The target is an SRPBCC family protein from the Terrabacteria group: MAGFTLTEWIPRAPHEVFDFITTPGNAPTVMESVQSMVQTTDGPIGVGTRFRETRLMRGKQEHADLEVVDFEANALYAVKNVTEGFVTVYRYSFRPEADGTRVDLVCEVTTSGAKRLMLPLVVAAVKKEDGDHLVKLKQALQT

The starting antibody Fv, numbered sequentially along each chain: VH: QVQLVQSGAEVKKPGASVKVSCKAFGYTFTDYGYHWVRQAPGQGLEWVGWIDPIFGSTNYAQKFQGRVTMTRDTSISTAYMELSRLRSDDTAVYYCARNEGYRLAFDIWGQGTMVTVSS VL: DIQMTQSPSSVSASVGDRVTIACRASESIGNYLNWYQQRPGKAPQLLIYAASKLASGVPSRFSGSGSGTDFTLTINSLQPEDFATYYCQQYESVPYTFGGGTKLEIK

The two are predicted to dock like this:
Amino acid sequence: MAGFTLTEWIPRAPHEVFDFITTPGNAPTVMESVQSMVQTTDGPIGVGTRFRETRLMRGKQEHADLEVVDFEANALYAVKNVTEGFVTVYRYSFRPEADGTRVDLVCEVTTSGAKRLMLPLVVAAVKKEDGDHLVKLKQALQT
Amino acid sequence: QVQLVQSGAEVKKPGASVKVSCKAFGYTFTDYGYHWVRQAPGQGLEWVGWIDPIFGSTNYAQKFQGRVTMTRDTSISTAYMELSRLRSDDTAVYYCARNEGYRLAFDIWGQGTMVTVSS
Amino acid sequence: DIQMTQSPSSVSASVGDRVTIACRASESIGNYLNWYQQRPGKAPQLLIYAASKLASGVPSRFSGSGSGTDFTLTINSLQPEDFATYYCQQYESVPYTFGGGTKLEIK
């Protein structure tokens, strides 16, 4: 499996953490390169909801389309991106732990054919961009 | 400036080995993959293989398997290709190139290294 | 191995002309095709990736099209600096393979 896992304990109730991370307007505060994240589908967030994410990457704006593929209020949240034949899925889980929330993020990257040779580089690039994501989430919720 | 700078021309006898270096400038070495492509005089381009700079994983075209070794030294941002048991039809310009992000396209190439194999 | 066949092997054209170069894959490669330009004595340079997308800094007179097995590179309004050899390259499967090249000569 090509990917990485992050874990963080946050001194907030699960509904507070879940609501924060599932609000697309908060994405720039918890992901360094994200300039905006805008919902492109109508209605409340759930499975099948799509977003347009804009990042500043090496001085260039880059756009990605994301789709929610798993959603269980206060417990599970997963988003998928497909870029250049690489499928990246972030899967969050939220569970009570002591007087706060244990957040786990599993990032998985998959692809086909000869592109599989590039998986280590792609995983490394994603981790370089987002490896501090849960630390930043904790910091944002402590202010 | 972003560039790849290769070691100088080599003249070798059949049966010898050659090691070509490819040093990266102006960007983070481990953000890209490194490929080697050769071109015999008057001929087209031929992919030799690839190395992942993070883990050192390699993939070689089958015709070079057993004769080529690709390595890198991340501390000096340098990729290497060593070709052993040289024969006259290995005479070619050897290029290193990097792939552009997720796009498996060779956006930056070294200047090439002429390797001449003659008795 | 996927074989890449370019045609024609050479072409003569005048400044201002439109030139089209064909590349055919021996099996479907989707859009996983790149185009390179190589001037005499120089390393190749990326022109087009993913069959149709211009590489950074490449003039808009260059364009690529096609998918599956049949691809074209088009140069609109040929310039003197476009004298070179052009190669297609598939990256669907290893080993990555190049076409035999098309030499463009300016009259």

All structures and outcomes here are computed predictions, and nothing has been measured.

Q: How does the starting design respond to VH G33Q in CDR-H1 together with VL S93R in CDR-L3?

A: Predicted binding is much weaker. VH Gly33 only grazes target Leu121, as VL Ser93 does target Ala114, and the mutant cannot be placed reliably on the target. Glutamine may need room that glycine does not, but the effects of the two edits cannot be separated. Neither is kept.

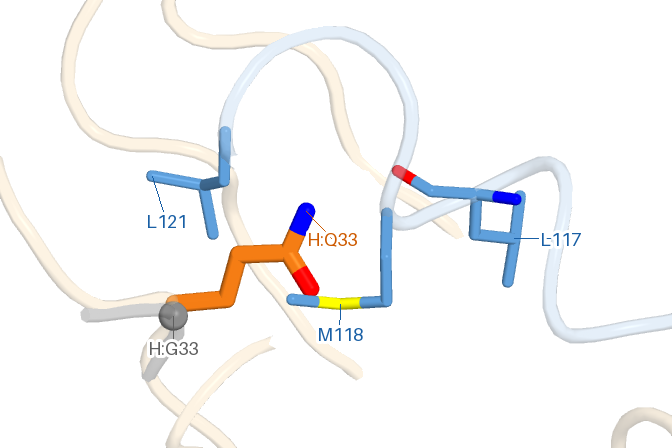
VH G33Q is laid onto the earlier design's pose, with the old side chain gray, the new one orange and target Leu117, Met118 and Leu121 blue. Here and below, any dashes link polar atoms that lie close in one sampled model; the text goes by what most predictions agree on, which may be fewer bonds.

Q: What does VH I54K, in CDR-H2, do to the starting design?

A: It is predicted to impair binding severely and is dropped. VH Ile54 rests against target Leu121, whereas the lysine mutant has no dependable pose. Swapping a branched hydrocarbon for a flexible, charged side chain probably weakens a hydrophobic contact that this design relies on.

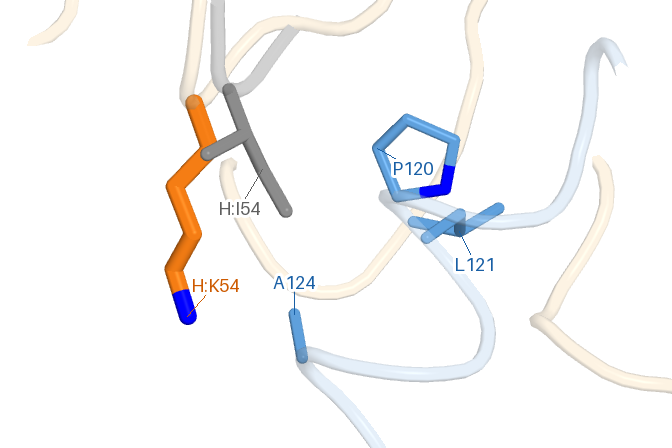
VH I54K is shown with target Pro120, Leu121 and Ala124.

Q: What happens with VH G101Y, in CDR-H3?

A: Predicted binding is stronger, making this the best design so far. VH Gly101 hardly reaches target Met118, while tyrosine lies against target Leu121 and Ala125, plausibly covering more of the nonpolar helix surface. VH Asp52 also comes to meet target Leu121, and VL Tyr32 gains a hydrogen bond to target Lys115.

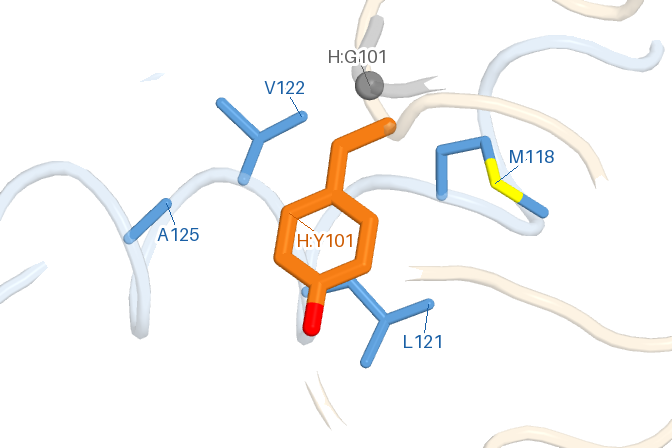
VH G101Y is shown with target Met118, Leu121, Val122 and Ala125.

Q: With VH Tyr101 in place, what follows from VH G33P plus the framework edit VL Y49K?

A: The pair is predicted to impair binding greatly and is set aside. Beforehand, VH Gly33 has no consistent target contact and VL Tyr49 just brushes target Glu84. Afterward, no trustworthy pose emerges. Proline might distort CDR-H1, or the lost tyrosine might support nearby loops, but the contacts do not settle this.

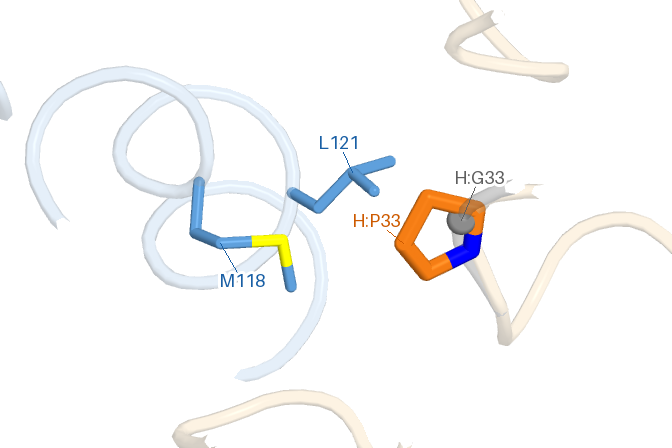
VH G33P appears near target Met118 and Leu121.

Q: How does VH I54K fare in the design carrying VH Tyr101?

A: Predicted binding is weaker, so VH Ile54 stays. Lysine keeps the contact with target Leu121 and adds target Ala124, and VH Asp31 reaches target Arg58. However, VH Tyr101 leaves target Leu121, and VL Tyr32 loses its hydrogen bond to target Lys115. These losses may outweigh the gains.

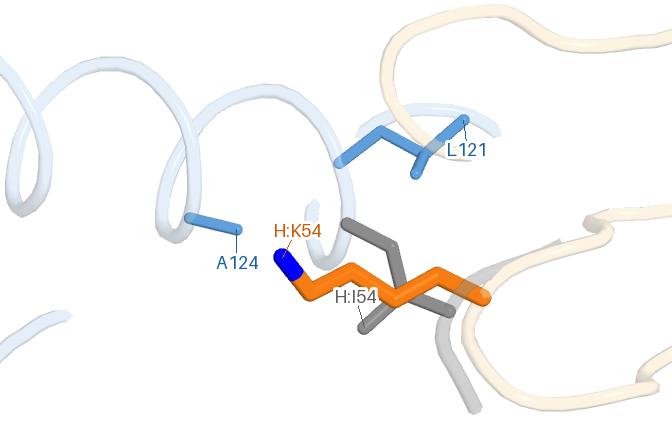
VH I54K is drawn beside target Leu121 and Ala124.

Q: What if VH I54K is combined with VH Y101I?

A: Together they are predicted to improve binding, and both enter the best design so far. VH Lys54 touches target Ala124 as well as Leu121, while VH position 101 trades target Leu121 and Ala125 for Met118 and Val122. This mutant differs from the previous one only at 101, so isoleucine suits VH Lys54 better than tyrosine does, perhaps because the two side chains no longer compete around target Leu121. Whether the lysine itself helps is untested.

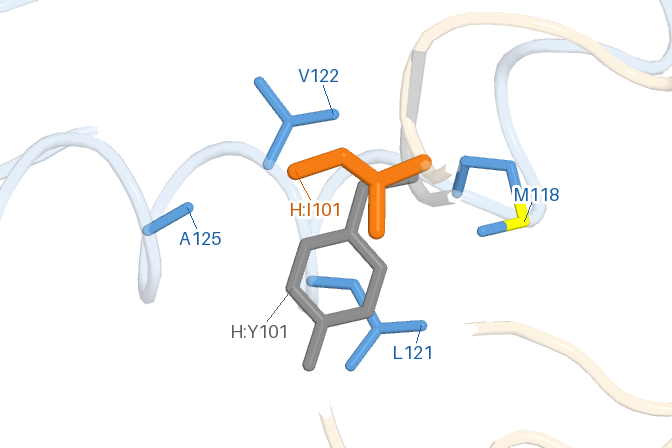
VH Y101I is shown with target Met118, Leu121, Val122 and Ala125.

Q: What is the effect of VH L104K, in CDR-H3?

A: Predicted binding is far weaker, and the leucine stays. VH Leu104 sits against target Ala114, Lys115 and Met118, but with lysine the complex has no reliable arrangement. A positive charge is probably costly on this largely nonpolar patch, especially beside target Lys115.

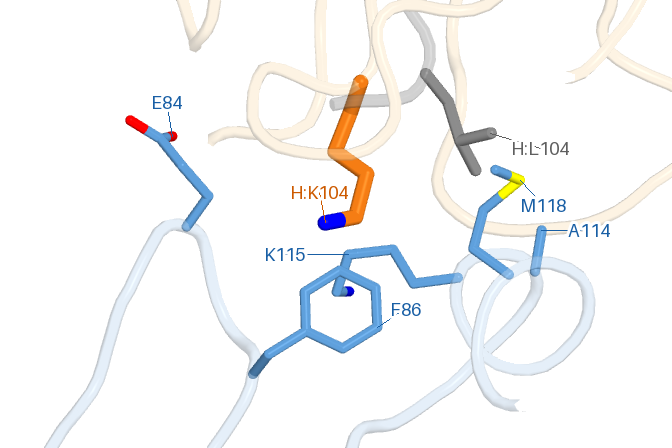
VH L104K is laid onto the earlier design's pose, near target Glu84, Phe86, Ala114, Lys115 and Met118.

Q: And VH L104I at the same position?

A: This edit is predicted to impair binding and is not kept. Isoleucine retains target Lys115 and Met118 but loses Ala114. Elsewhere, VL Tyr91 gains contact with target Lys115, and VL Tyr96 forms a hydrogen bond to the backbone of target Ala114. Since isoleucine is as nonpolar as leucine but branches closer to the backbone, shape seems to matter here too.

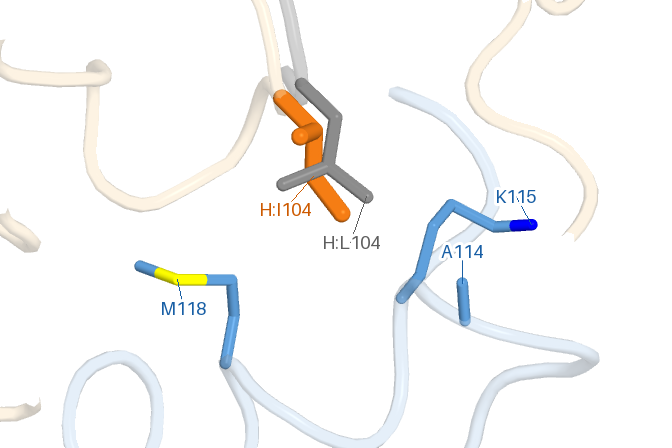
VH L104I is drawn with target Ala114, Lys115 and Met118.

Q: What comes of reversing a charge in CDR-H3 with VH E100R?

A: Predicted binding becomes much weaker, so the edit is dropped. VH Glu100 only skims target Met118, and the mutant's placement is uncertain. So faint a contact does not explain the loss, although arginine's size or charge might disturb the loop.

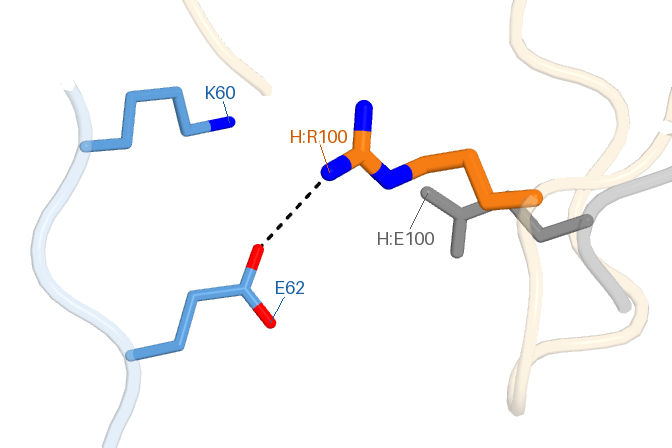
VH E100R is shown with target Lys60 and Glu62.

Q: How does VH F55N, in CDR-H2, compare with the best design so far?

A: Its predicted binding is weaker, and phenylalanine is retained. VH Phe55 lies on target Pro120, whereas asparagine makes no lasting contact. The salt bridge from VH Asp31 to target Arg58 also goes, as does the packing of VH Arg103 against target Glu84. Aromatic rings pair well with proline, and a small polar amide is probably a poor substitute.

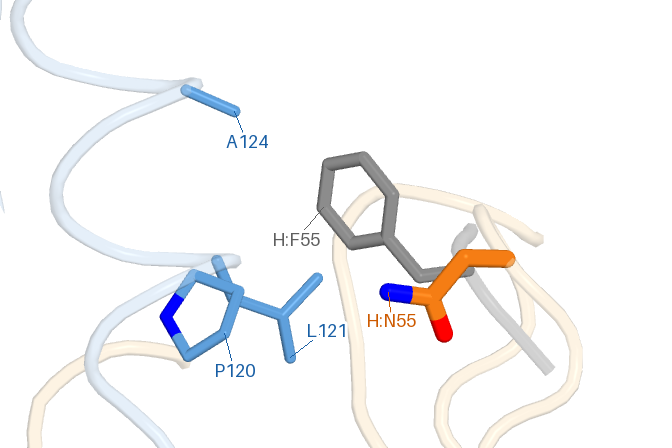
VH F55N appears beside target Pro120, Leu121 and Ala124.

Q: What does VH R103S, in CDR-H3, do?

A: Predicted binding is about the same, and the edit is not adopted. VH Arg103 both leans on target Glu84 and forms a salt bridge with it. Serine does neither, and VH Leu104 also loses target Ala114. The salt bridge may be worth little overall, as is common when water competes for the charges.

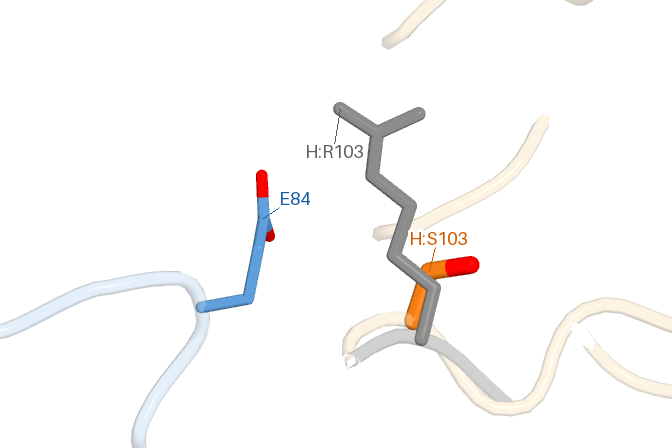
VH R103S is shown with target Glu84.

Q: What about VL K53N, in CDR-L2?

A: It leaves predicted binding essentially unchanged, and the lysine stays. Asparagine gives up the salt bridge from VL Lys53 to target Glu84 and finds no regular partner, while VH Tyr102 gains a backbone hydrogen bond with target Lys115. Either the bridge contributes little or the new bond offsets its loss.

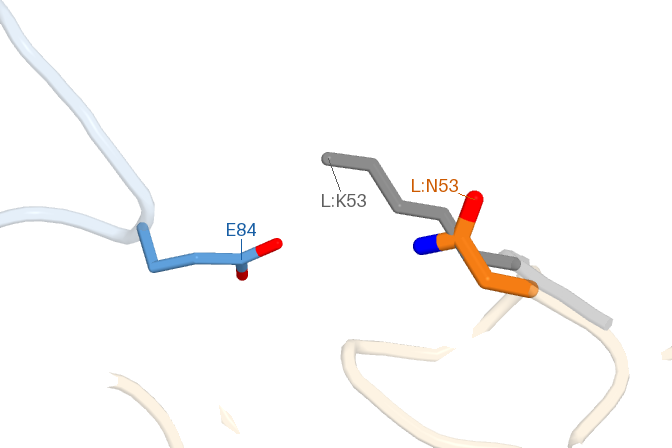
VL K53N is drawn near target Glu84.

Q: What results from VH R103I together with VL Y96L, in CDR-L3?

A: The pair is predicted to improve binding and is carried forward. VH Ile103 still rests on target Glu84, without a salt bridge, and VL Leu96 only brushes target Ala114, where tyrosine sat firmly. VL Val94 now meets target Ala114, and VL Tyr91 meets target Lys115 as VH Leu104 leaves it. The smaller residue at VL 96 may let CDR-L3 settle differently, though this mutant alone cannot assign credit.

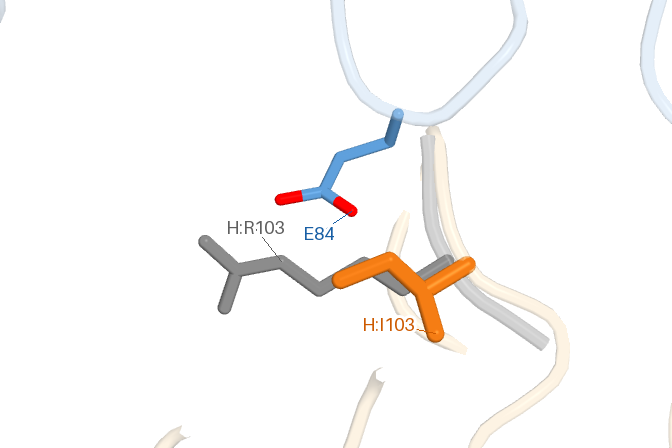
VH R103I appears with target Glu84.

Q: What happens when VH I103R restores the arginine, with VL Leu96 retained?

A: Predicted binding holds roughly level, so VH Ile103 remains. Arginine replaces isoleucine's packing against target Glu84 with a salt bridge. Because this exchange matters so little, the preceding gain most likely comes from VL Y96L.

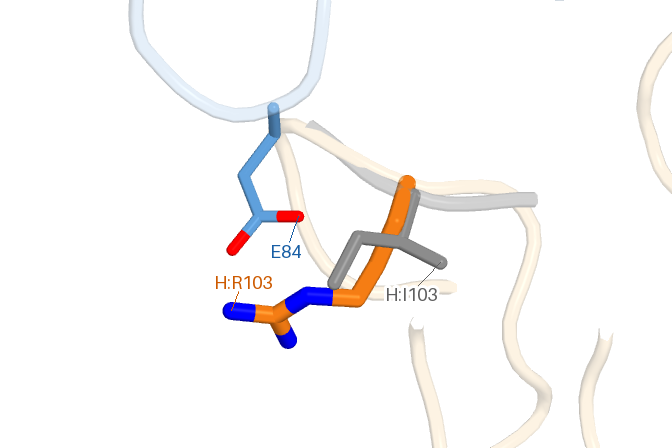
VH I103R is shown beside target Glu84.

Q: How does VL S93Y, in CDR-L3, fare?

A: Predicted binding is stronger, and the edit joins the best design so far. Like serine, tyrosine makes only glancing contact with target Ala114, but neighboring VL Glu92 gains a salt bridge to target Lys115. The benefit may therefore be indirect, arising from how the loop sits.

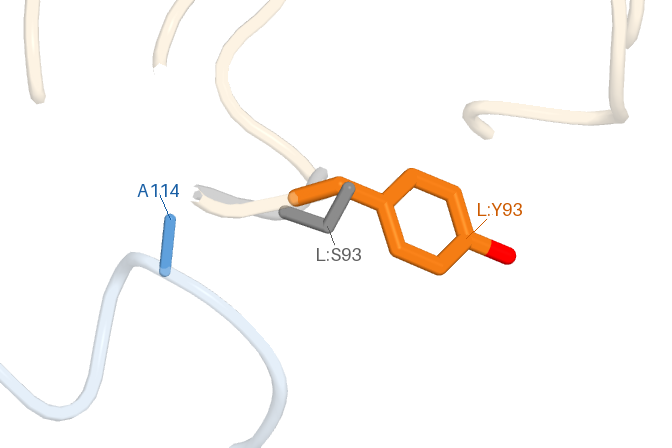
VL S93Y is drawn with target Ala114.

Q: What is the effect of VH E100M, in CDR-H3?

A: No appreciable change in binding is predicted, and glutamate is kept. Both side chains merely graze target Met118. A negative charge thus seems unnecessary here, which suggests that the earlier trouble with arginine lies in its positive charge or bulk.

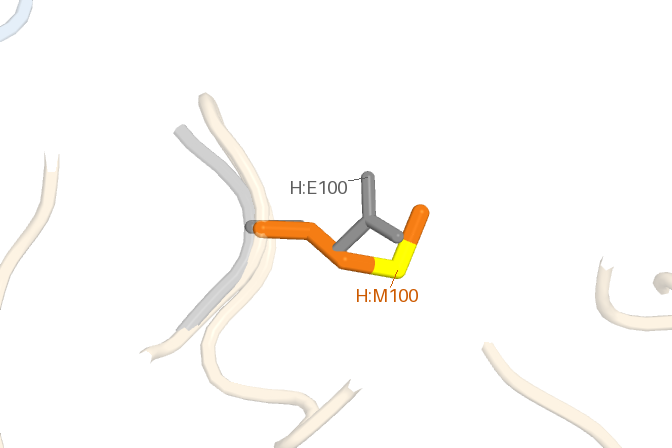
VH E100M is shown with no target residue close enough to draw.

The best design overall carries VH I54K, G101I and R103I with VL S93Y and Y96L. Its interface is modelled with confidence, and its predicted binding is far stronger than that of the starting design.

Its sequence: VH: QVQLVQSGAEVKKPGASVKVSCKAFGYTFTDYGYHWVRQAPGQGLEWVGWIDPKFGSTNYAQKFQGRVTMTRDTSISTAYMELSRLRSDDTAVYYCARNEIYILAFDIWGQGTMVTVSS VL: DIQMTQSPSSVSASVGDRVTIACRASESIGNYLNWYQQRPGKAPQLLIYAASKLASGVPSRFSGSGSGTDFTLTINSLQPEDFATYYCQQYEYVPLTFGGGTKLEIK

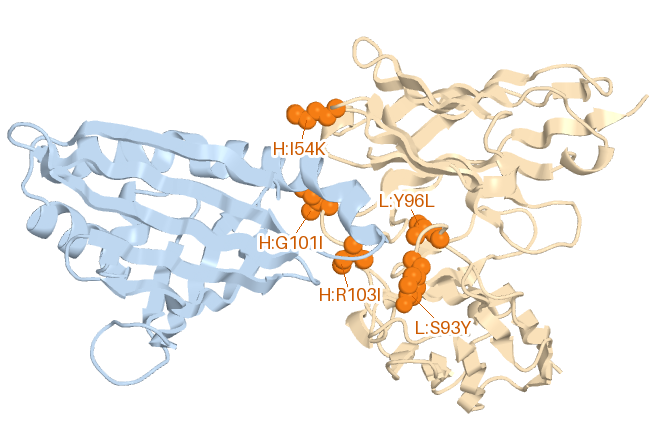
The whole final complex is shown with the target pale blue, the binder pale orange and the side chains that differ from the start as orange spheres.

The predictions favor a binder that covers the target's helical stretch from Ala114 to Ala124 with well-fitted, mostly nonpolar side chains. That means leucine at VH 104 for target Ala114 and Met118, and an aromatic ring at VH 55 for target Pro120. VH 101 does better with a substantial hydrophobic residue than with glycine, and lysine at VH 54, against target Leu121, is favored only alongside VH Ile101. VH Trp50 on target Leu117 and VH Tyr102 on target Phe86 and Val122 also carry the interface, though neither is varied.

In CDR-L3, the predictions favor VL Leu96 and Tyr93, apparently by helping VL Tyr91, Glu92 and Val94 engage target Ala114 and Lys115. Either salt bridge to target Glu84 seems dispensable on its own. The changes to avoid are a positive charge at VH 100 or 104, isoleucine at VH 104 and a small polar residue at VH 55. Keeping VH Gly33 is prudent, although its replacements are seen only in combination with other edits.